# Reshaping a nanobody interface on RsfS

The nanobody in this design run covered a patch of the bacterial ribosomal silencing factor RsfS where strands, loops and a helical segment meet. Aromatic and aliphatic side chains made up much of that surface, with acidic and other polar groups among them.

Target sequence: MREQAIDTQEQARLAFEACIDKKGQDIRLLGVGDLTIVAEYFVICTALSPQQARGIAEAVRHTLKEKCGRLPLAIEGGDSGWWVLVDYGDFICHIFLEEARQYYAIEQTWADARELAKFDARLLRKAE

Starting nanobody: EVQLVESGGGLVQAGGSLRLSCVASGIISRYSLLAWYRQPPGNERDWVATIQLGIIRYADSVKGRFTVSRDNAKNTLYLQMNSLEPEDTATYYCWDFKSEIWGQGTLVTVSS

A model of the two together, with the target as the first chain:
Amino acid sequence: MREQAIDTQEQARLAFEACIDKKGQDIRLLGVGDLTIVAEYFVICTALSPQQARGIAEAVRHTLKEKCGRLPLAIEGGDSGWWVLVDYGDFICHIFLEEARQYYAIEQTWADARELAKFDARLLRKAE
Amino acid sequence: EVQLVESGGGLVQAGGSLRLSCVASGIISRYSLLAWYRQPPGNERDWVATIQLGIIRYADSVKGRFTVSRDNAKNTLYLQMNSLEPEDTATYYCWDFKSEIWGQGTLVTVSS
Repeated sequence: MREQAIDTQEQARLAFEACIDKKGQDIRLLGVGDLTIVAEYFVICTALSPQQARGIAEAVRHTLKEKCGRLPLAIEGGDSGWWVLVDYGDFICHIFLEEARQYYAIEQTWADARELAKFDARLLRKAE
Repeated sequence: EVQLVESGGGLVQAGGSLRLSCVASGIISRYSLLAWYRQPPGNERDWVATIQLGIIRYADSVKGRFTVSRDNAKNTLYLQMNSLEPEDTATYYCWDFKSEIWGQGTLVTVSS
């Protein structure tokens, strides 16, 4: 039996919001439970620099600890900042440098995932 | 340091099957995206399939005929190719996104 004070989807949404708060780009919350048994949700975020990627990952970690008392099972990629991930088991945050995210259309791998939320600052600028 | 070695290519008749293997010689992150690409003679490299954390996608041209799988204990990525057509003739490459490493390729020739 999994014990959680806060629903897993809400925890993933908090991570999504942490990405927004740290000015991440092209942020998506995906339901992947129909595609894999490994996780229920992915949070996908683009960073403009390795420093920002690490800062976003730290903000996600801090938010989940503060609001949910959860610590990640693993963090990878912090040294390089090319692809930083924070794995909570039932959801995983992926933070890419822009070049990495566009490389070989990596986003197509998740194209069949159910999109639960999206934030794209570029769409806001174009609406101006 | 990671190296990827593909094998299992060869000459096969149309309608036949082949199973390709891609063996990694170093540590590949379990979180990485692994992919199969192919390069037909005289053409550019085309995407075939990807797998990441159990999420698998295929190019439309191979969907239903090709199956990807991963054996983490053996550091091996597989591509099962069924109902092969002459248009599947190509050098097949595996690729690890997180380390940006390509294999050397294995040639598949499908005769009519």

All structures were computed, and effects on binding were predicted from a model's score for the interface rather than measured. Numbering runs sequentially along each chain, without an antibody scheme. Each step changed the incumbent, meaning the best nanobody so far, and only a superior variant replaced it.

## Step 1: Leu53→His and Trp95→Met

Together, Leu53→His and Trp95→Met were inferior to the starting design by the score. In CDR2, Leu53 had rested against target Val38 and Phe42, while Trp95 in CDR3 had no steady partner. The variant could not be placed reliably. Polar histidine may have suited that hydrophobic patch poorly, but neither change was tested alone.

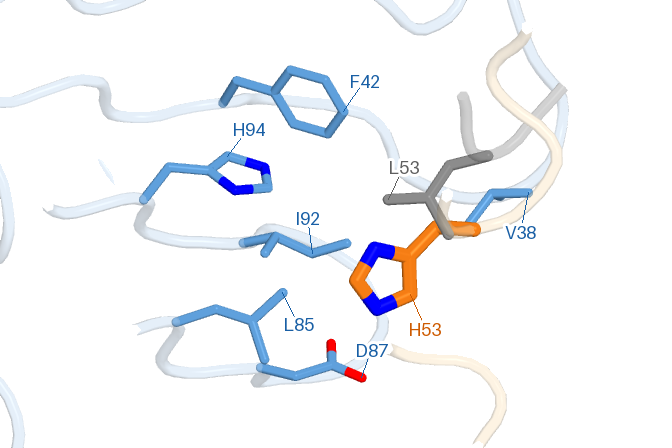
Leu53→His is shown near target Val38 and Phe42, with the old side chain gray, the new one orange and target residues blue. In every panel, a dashed line is a polar contact in that particular model; the text goes by what most predictions agree on, which may be fewer bonds.

## Step 2: Ser99→Arg

Ser99→Arg was inferior by the score. This CDR3 serine had made no lasting contact with RsfS, yet the arginine variant's position on the target was uncertain. The contacts did not explain the decline.

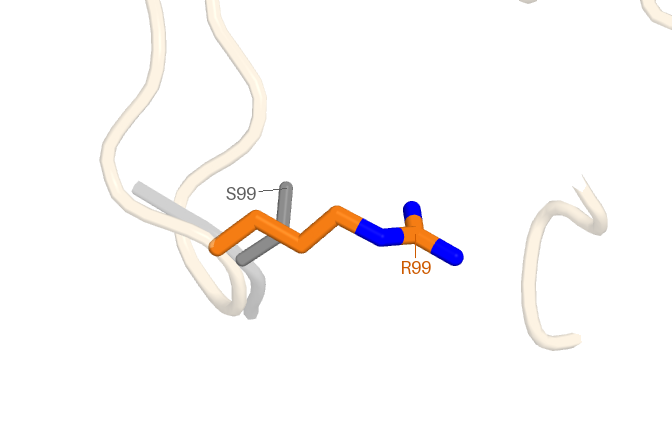
Ser99→Arg is laid onto the earlier pose, with no target residue close enough to draw.

## Step 3: Tyr31→Phe

By the score, Tyr31→Phe was inferior to the incumbent. The CDR1 tyrosine had lain against target Glu76, Leu85 and Asp87, hydrogen-bonding to the last. Phenylalanine keeps the ring but lacks the hydroxyl, and no dependable pose emerged, suggesting that the bond helped position the loop.

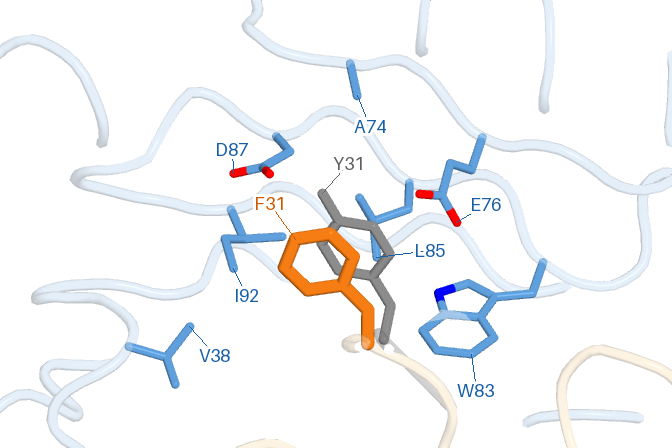
Tyr31→Phe appears beside target Glu76, Leu85 and Asp87.

## Step 4: Tyr31→Leu and Ser32→Tyr

Combining Tyr31→Leu with Ser32→Tyr gave an inferior design by the score. Leucine could not reproduce the hydrogen bond to target Asp87, and a bulky ring replaced a serine that had only grazed target Trp83. Either change might account for the variant's uncertain placement.

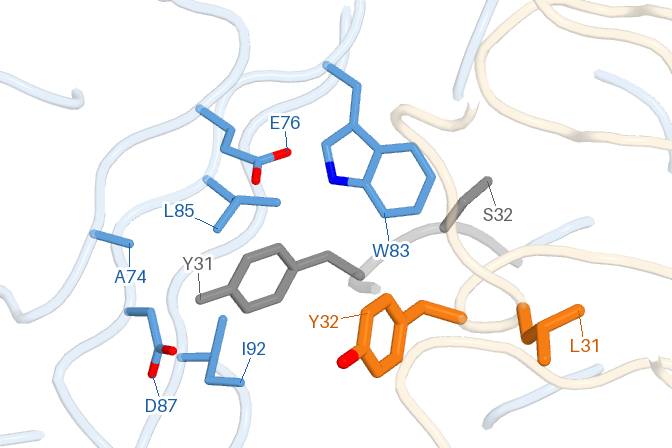
Tyr31→Leu and Ser32→Tyr are overlaid on the earlier pose near target Trp83, Leu85 and Asp87.

## Step 5: Leu53→Val and Arg57→Lys

The CDR2 pair Leu53→Val and Arg57→Lys proved inferior by the score. Arg57 had formed a salt bridge with target Asp112 and a hydrogen bond to the backbone of target Gln108. Lysine keeps the charge, while the shorter valine might have fallen short of target Val38 and Phe42. Without a trustworthy pose, the cause remained open.

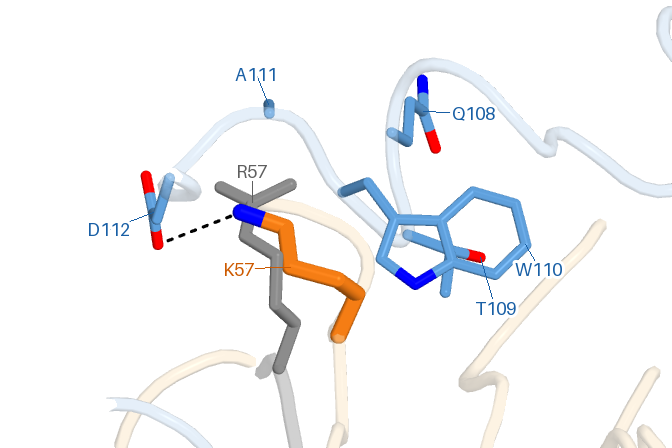
Arg57→Lys is shown with target Gln108, Thr109 and Asp112.

## Step 6: Ser29→Gly

Ser29→Gly left the design inferior by the score. In CDR1, the serine had hydrogen-bonded to target Glu76. Glycine removes the hydroxyl and frees the backbone, and either effect could explain why no clear pose was found.

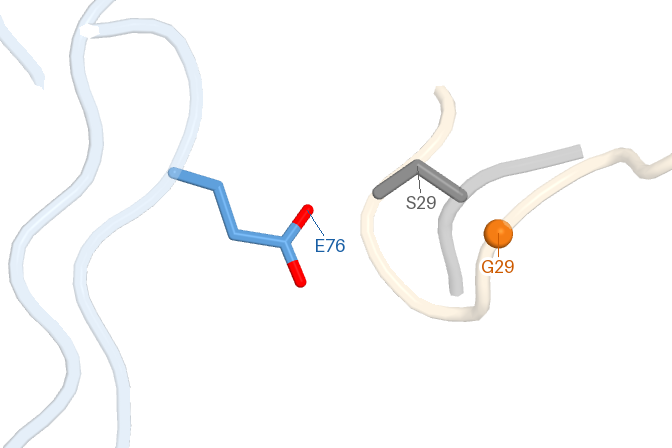
Ser29→Gly appears next to target Glu76.

## Step 7: Leu33→Ile and Glu100→Gly

With Leu33→Ile and Glu100→Gly, the nanobody was inferior by the score. Leu33 in CDR1 had touched the target's helical Ile106 and Thr109, and Glu100 in CDR3 had leaned on target Trp82. The variant's placement was unresolved. Different branching, the missing glutamate side chain or both may have disturbed the fit.

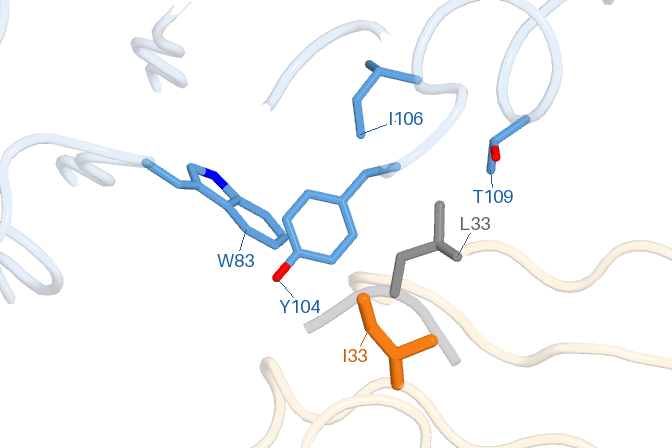
Leu33→Ile is drawn among target Trp83, Ile106 and Thr109.

## Step 8: Gln52→Asn

Gln52→Asn was superior by the score, and this variant became the incumbent. Both amides at this CDR2 position lay against target Trp110 and hydrogen-bonded to it, so the contacts alone did not explain the gain. Asparagine, shorter by one methylene, may have made the same interaction with less conformational freedom to lose.

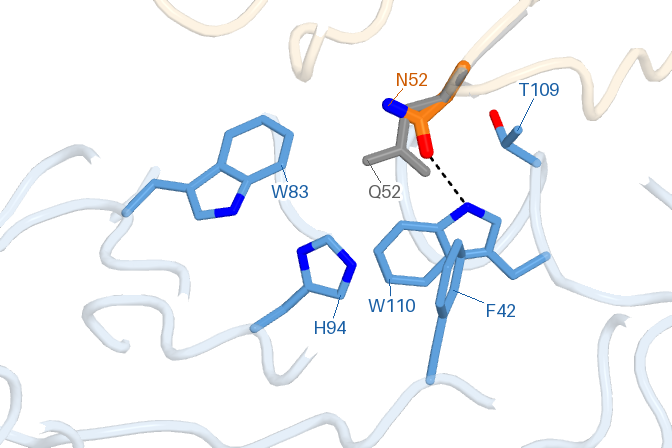
Gln52→Asn is shown near target Phe42, Thr109 and Trp110.

## Step 9: Tyr31→Ile

Against the new incumbent, Tyr31→Ile was far inferior by the score. Isoleucine offered neither a flat ring for target Leu85 nor a hydroxyl for target Asp87, and the complex could not be modelled with confidence. Phenylalanine, leucine and isoleucine all lacked that hydroxyl, which strengthened the case for its importance.

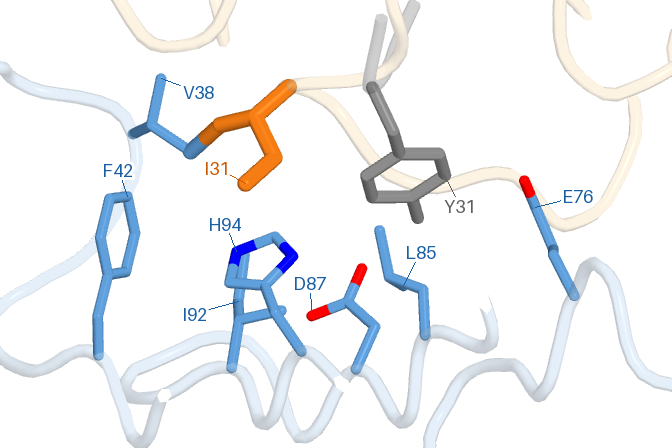
Tyr31→Ile appears with target Glu76, Leu85 and Asp87.

## Step 10: Arg30→Ser and Gly54→Gln

Arg30→Ser with Gly54→Gln produced a far inferior design by the score. The first removed the CDR1 charge that had paired with target Asp87. The second added a side chain where CDR2 had just brushed target Leu35 and Thr36. Lost attraction and crowding were both plausible, but there was no reliable pose to distinguish them.

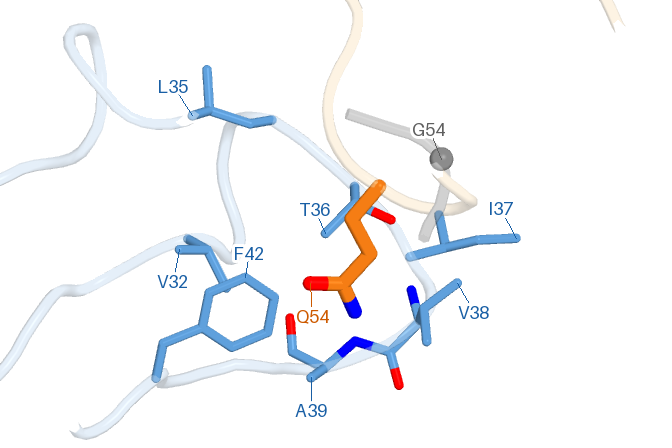
Gly54→Gln is laid onto the earlier pose beside target Leu35 and Thr36.

## Step 11: Ser29→Asn and Trp95→Lys

By the score, Ser29→Asn plus Trp95→Lys was greatly inferior. In the incumbent, Ser29 bonded to target Glu76, and Trp95 now rested on target Gln102. The variant had no well-defined pose. Asparagine may have altered the bond's geometry, or a flexible, charged lysine may have been a poor substitute for the broad ring.

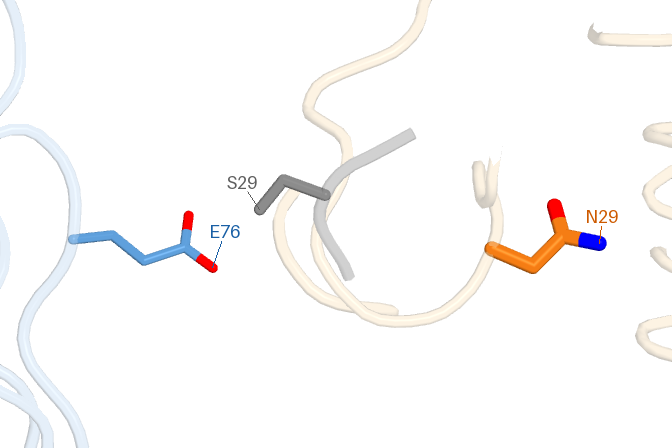
Ser29→Asn is superimposed on the earlier pose near target Glu76.

## Step 12: Arg57→Lys and Lys98→Met

Arg57→Lys and Lys98→Met were jointly superior by the score, and both were carried forward. Lys57 kept the salt bridge to target Asp112 but lost the hydrogen bond to the backbone of target Gln108. In CDR3, Met98 stayed against target Trp83 while giving up lysine's bond to that residue's backbone. An uncharged chain may have been easier to bury beside the ring, although the gain could not be assigned to either change.

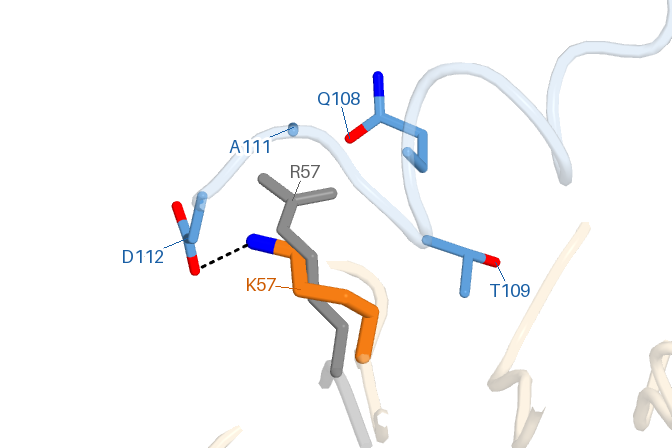
Arg57→Lys is drawn alongside target Gln108, Thr109 and Asp112.

## Step 13: Ser29→Trp

Ser29→Trp was inferior by a wide margin on the score. Tryptophan lost the hydrogen bond to target Glu76 and found no steady partner, while binder Tyr31 lost contact with target Ala74 and Ile92. New bonds from binder Arg30 to the target backbone at Val38 and Gly89 apparently did not compensate.

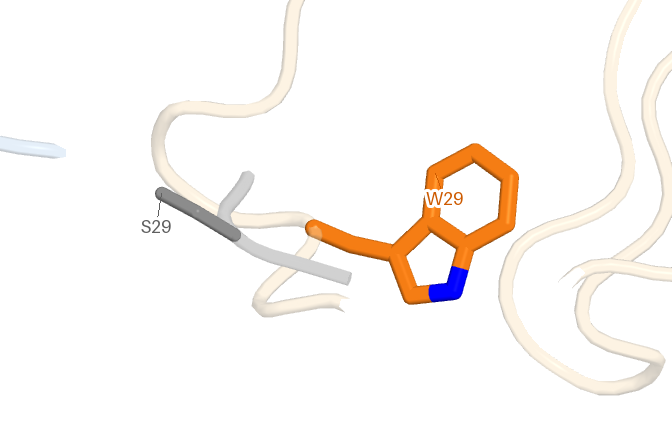
Ser29→Trp is shown with the old binder laid onto the new pose and no target residue within drawing range.

## Step 14: Ser99→Arg

On this incumbent, Ser99→Arg was roughly level by the score and was not kept. Neither side chain engaged the target steadily, though binder Tyr31 lost contact with target Ile92. The contrast with step 2 suggested that the effect of a change depended on the surrounding sequence.

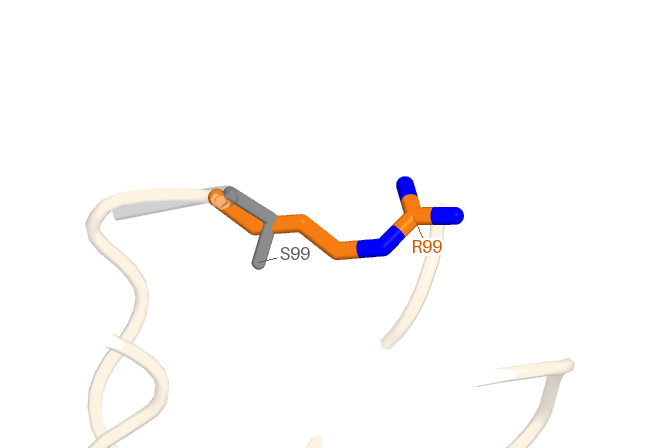
Ser99→Arg appears with no target residue near enough to include.

## Step 15: Thr50→Leu and Met98→Leu

The variant carrying Thr50→Leu and Met98→Leu was far inferior by the score. In CDR2, Leu50 still touched target Thr109 but could not make threonine's hydrogen bond to it. Leu98 remained against target Trp83, while contacts elsewhere disappeared, including that between binder Leu33 and target Ala105. The missing bond was a plausible cause, though it was not isolated.

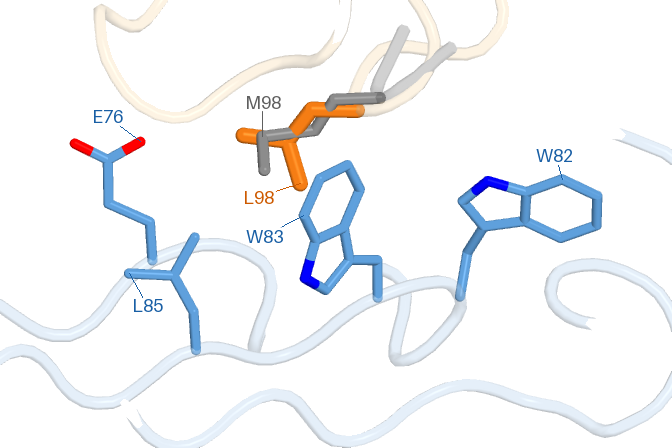
Met98→Leu is shown beside target Trp82, Trp83 and Leu85.

## Step 16: Ser29→Asp

Ser29→Asp made the design greatly inferior by the score. A hydrogen bond to target Glu76 gave way to two negative charges close together, making repulsion a likely contributor. Since neutral replacements had also fared poorly, losing serine's small hydroxyl probably mattered too.

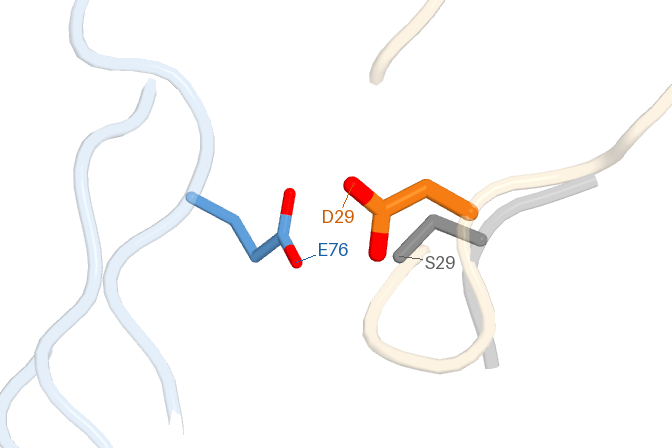
Ser29→Asp is drawn next to target Glu76.

## Step 17: Gly54→Leu

Judged by the score, Gly54→Leu was far inferior. Glycine had only skimmed target Leu35 and Thr36, and the leucine variant could not be positioned convincingly. This part of CDR2 may have lacked room for a large side chain or needed glycine's backbone flexibility, either of which would also fit step 10.

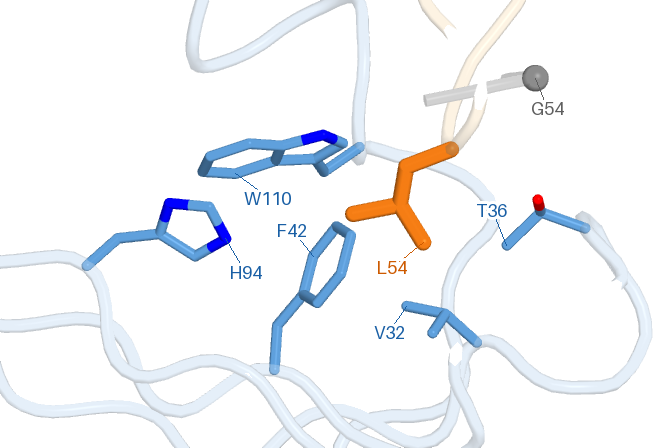
Gly54→Leu is overlaid on the earlier pose near target Thr36, Phe42 and Trp110.

## Step 18: Ile56→Val and Phe97→Ala

Ile56→Val with Phe97→Ala was superior by the score, and both entered the incumbent. Position 56 in CDR2 had no steady target contact before or after. In CDR3, Phe97 had packed widely, against target residues including Trp82, Trp83, Phe96 and Ile106. Ala97 still touched target Trp83, and the backbone hydrogen bond at this position moved from target Trp82 to Gln102.

Binder Trp95 gained contact with target Arg101 and Gln102, and binder Leu53 with target Trp110, although some other contacts were lost. Removing the ring may have let the interface resettle, but a contribution from valine could not be excluded.

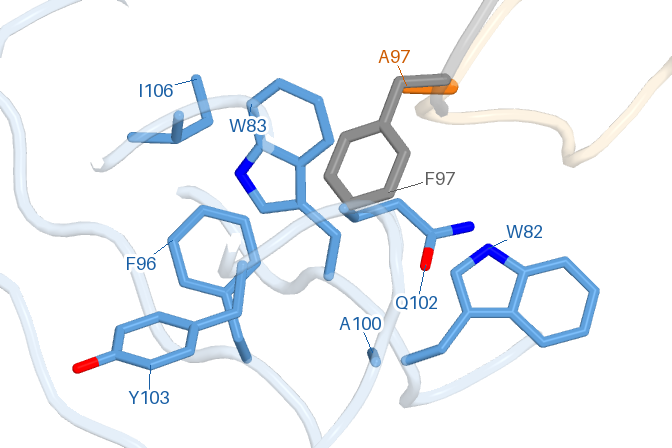
Phe97→Ala appears among target Trp82, Trp83, Gln102 and Ile106.

## Step 19: Met98→Arg

Met98→Arg turned out far inferior by the score. Methionine had lain against target Trp83 and Leu85, with a backbone hydrogen bond to target Trp82. Of these partners, arginine kept only Trp83, adding a bond to its backbone and a salt bridge with target Glu76. Binder Leu33 and Leu53 lost some packing. The cost of burying a charge and shifting nearby contacts may have outweighed the new polar interactions.

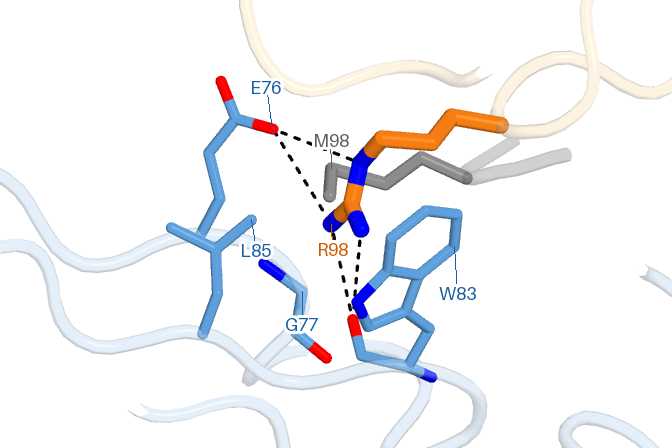
Met98→Arg is shown with target Glu76, Trp83 and Leu85.

## The resulting design

The best design came from step 18 and was far superior to the start by the score, with a confidently predicted interface. It carried Gln52→Asn, Ile56→Val, Arg57→Lys, Phe97→Ala and Lys98→Met.

Final nanobody: EVQLVESGGGLVQAGGSLRLSCVASGIISRYSLLAWYRQPPGNERDWVATINLGIVKYADSVKGRFTVSRDNAKNTLYLQMNSLEPEDTATYYCWDAMSEIWGQGTLVTVSS

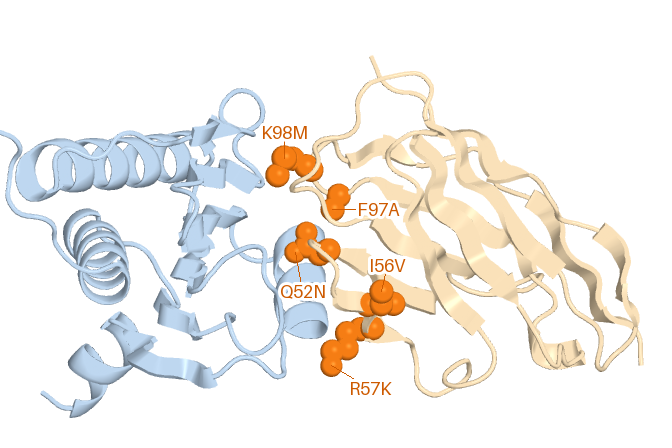
The whole final complex shows the target in pale blue and the binder in pale orange, with side chains that differ from the start as orange spheres.

## What RsfS wants from a binder

In CDR1, the predictions favored hydroxyls facing the target's acidic strand residues: Ser29 for target Glu76 and Tyr31 for target Asp87. Hydrophobic Leu33 on the binder spanned target Trp83, Ala105 and Ile106.

In CDR2, they favored small polar side chains, with Thr50 and Asn52 bonding to target Thr109 and Trp110 respectively. The binder's aliphatic Leu53 and Ile55, flanking Gly54, covered target Leu35, Val38, Phe42 and Trp110, and a positive charge at binder position 57 met target Asp112.

In CDR3, the favored arrangement put Trp95 against the target's helical segment, with small Ala97 and uncharged Met98 beside target Trp83. The evidence for binder positions 33, 50, 53, 57, 95 and 97 came only from paired changes, and Ile55 was never varied.

The predictions argued against removing the CDR1 hydroxyls, placing bulk or negative charge at binder position 29, putting a large side chain at 54, or installing arginine at 98, even though it offered a salt bridge.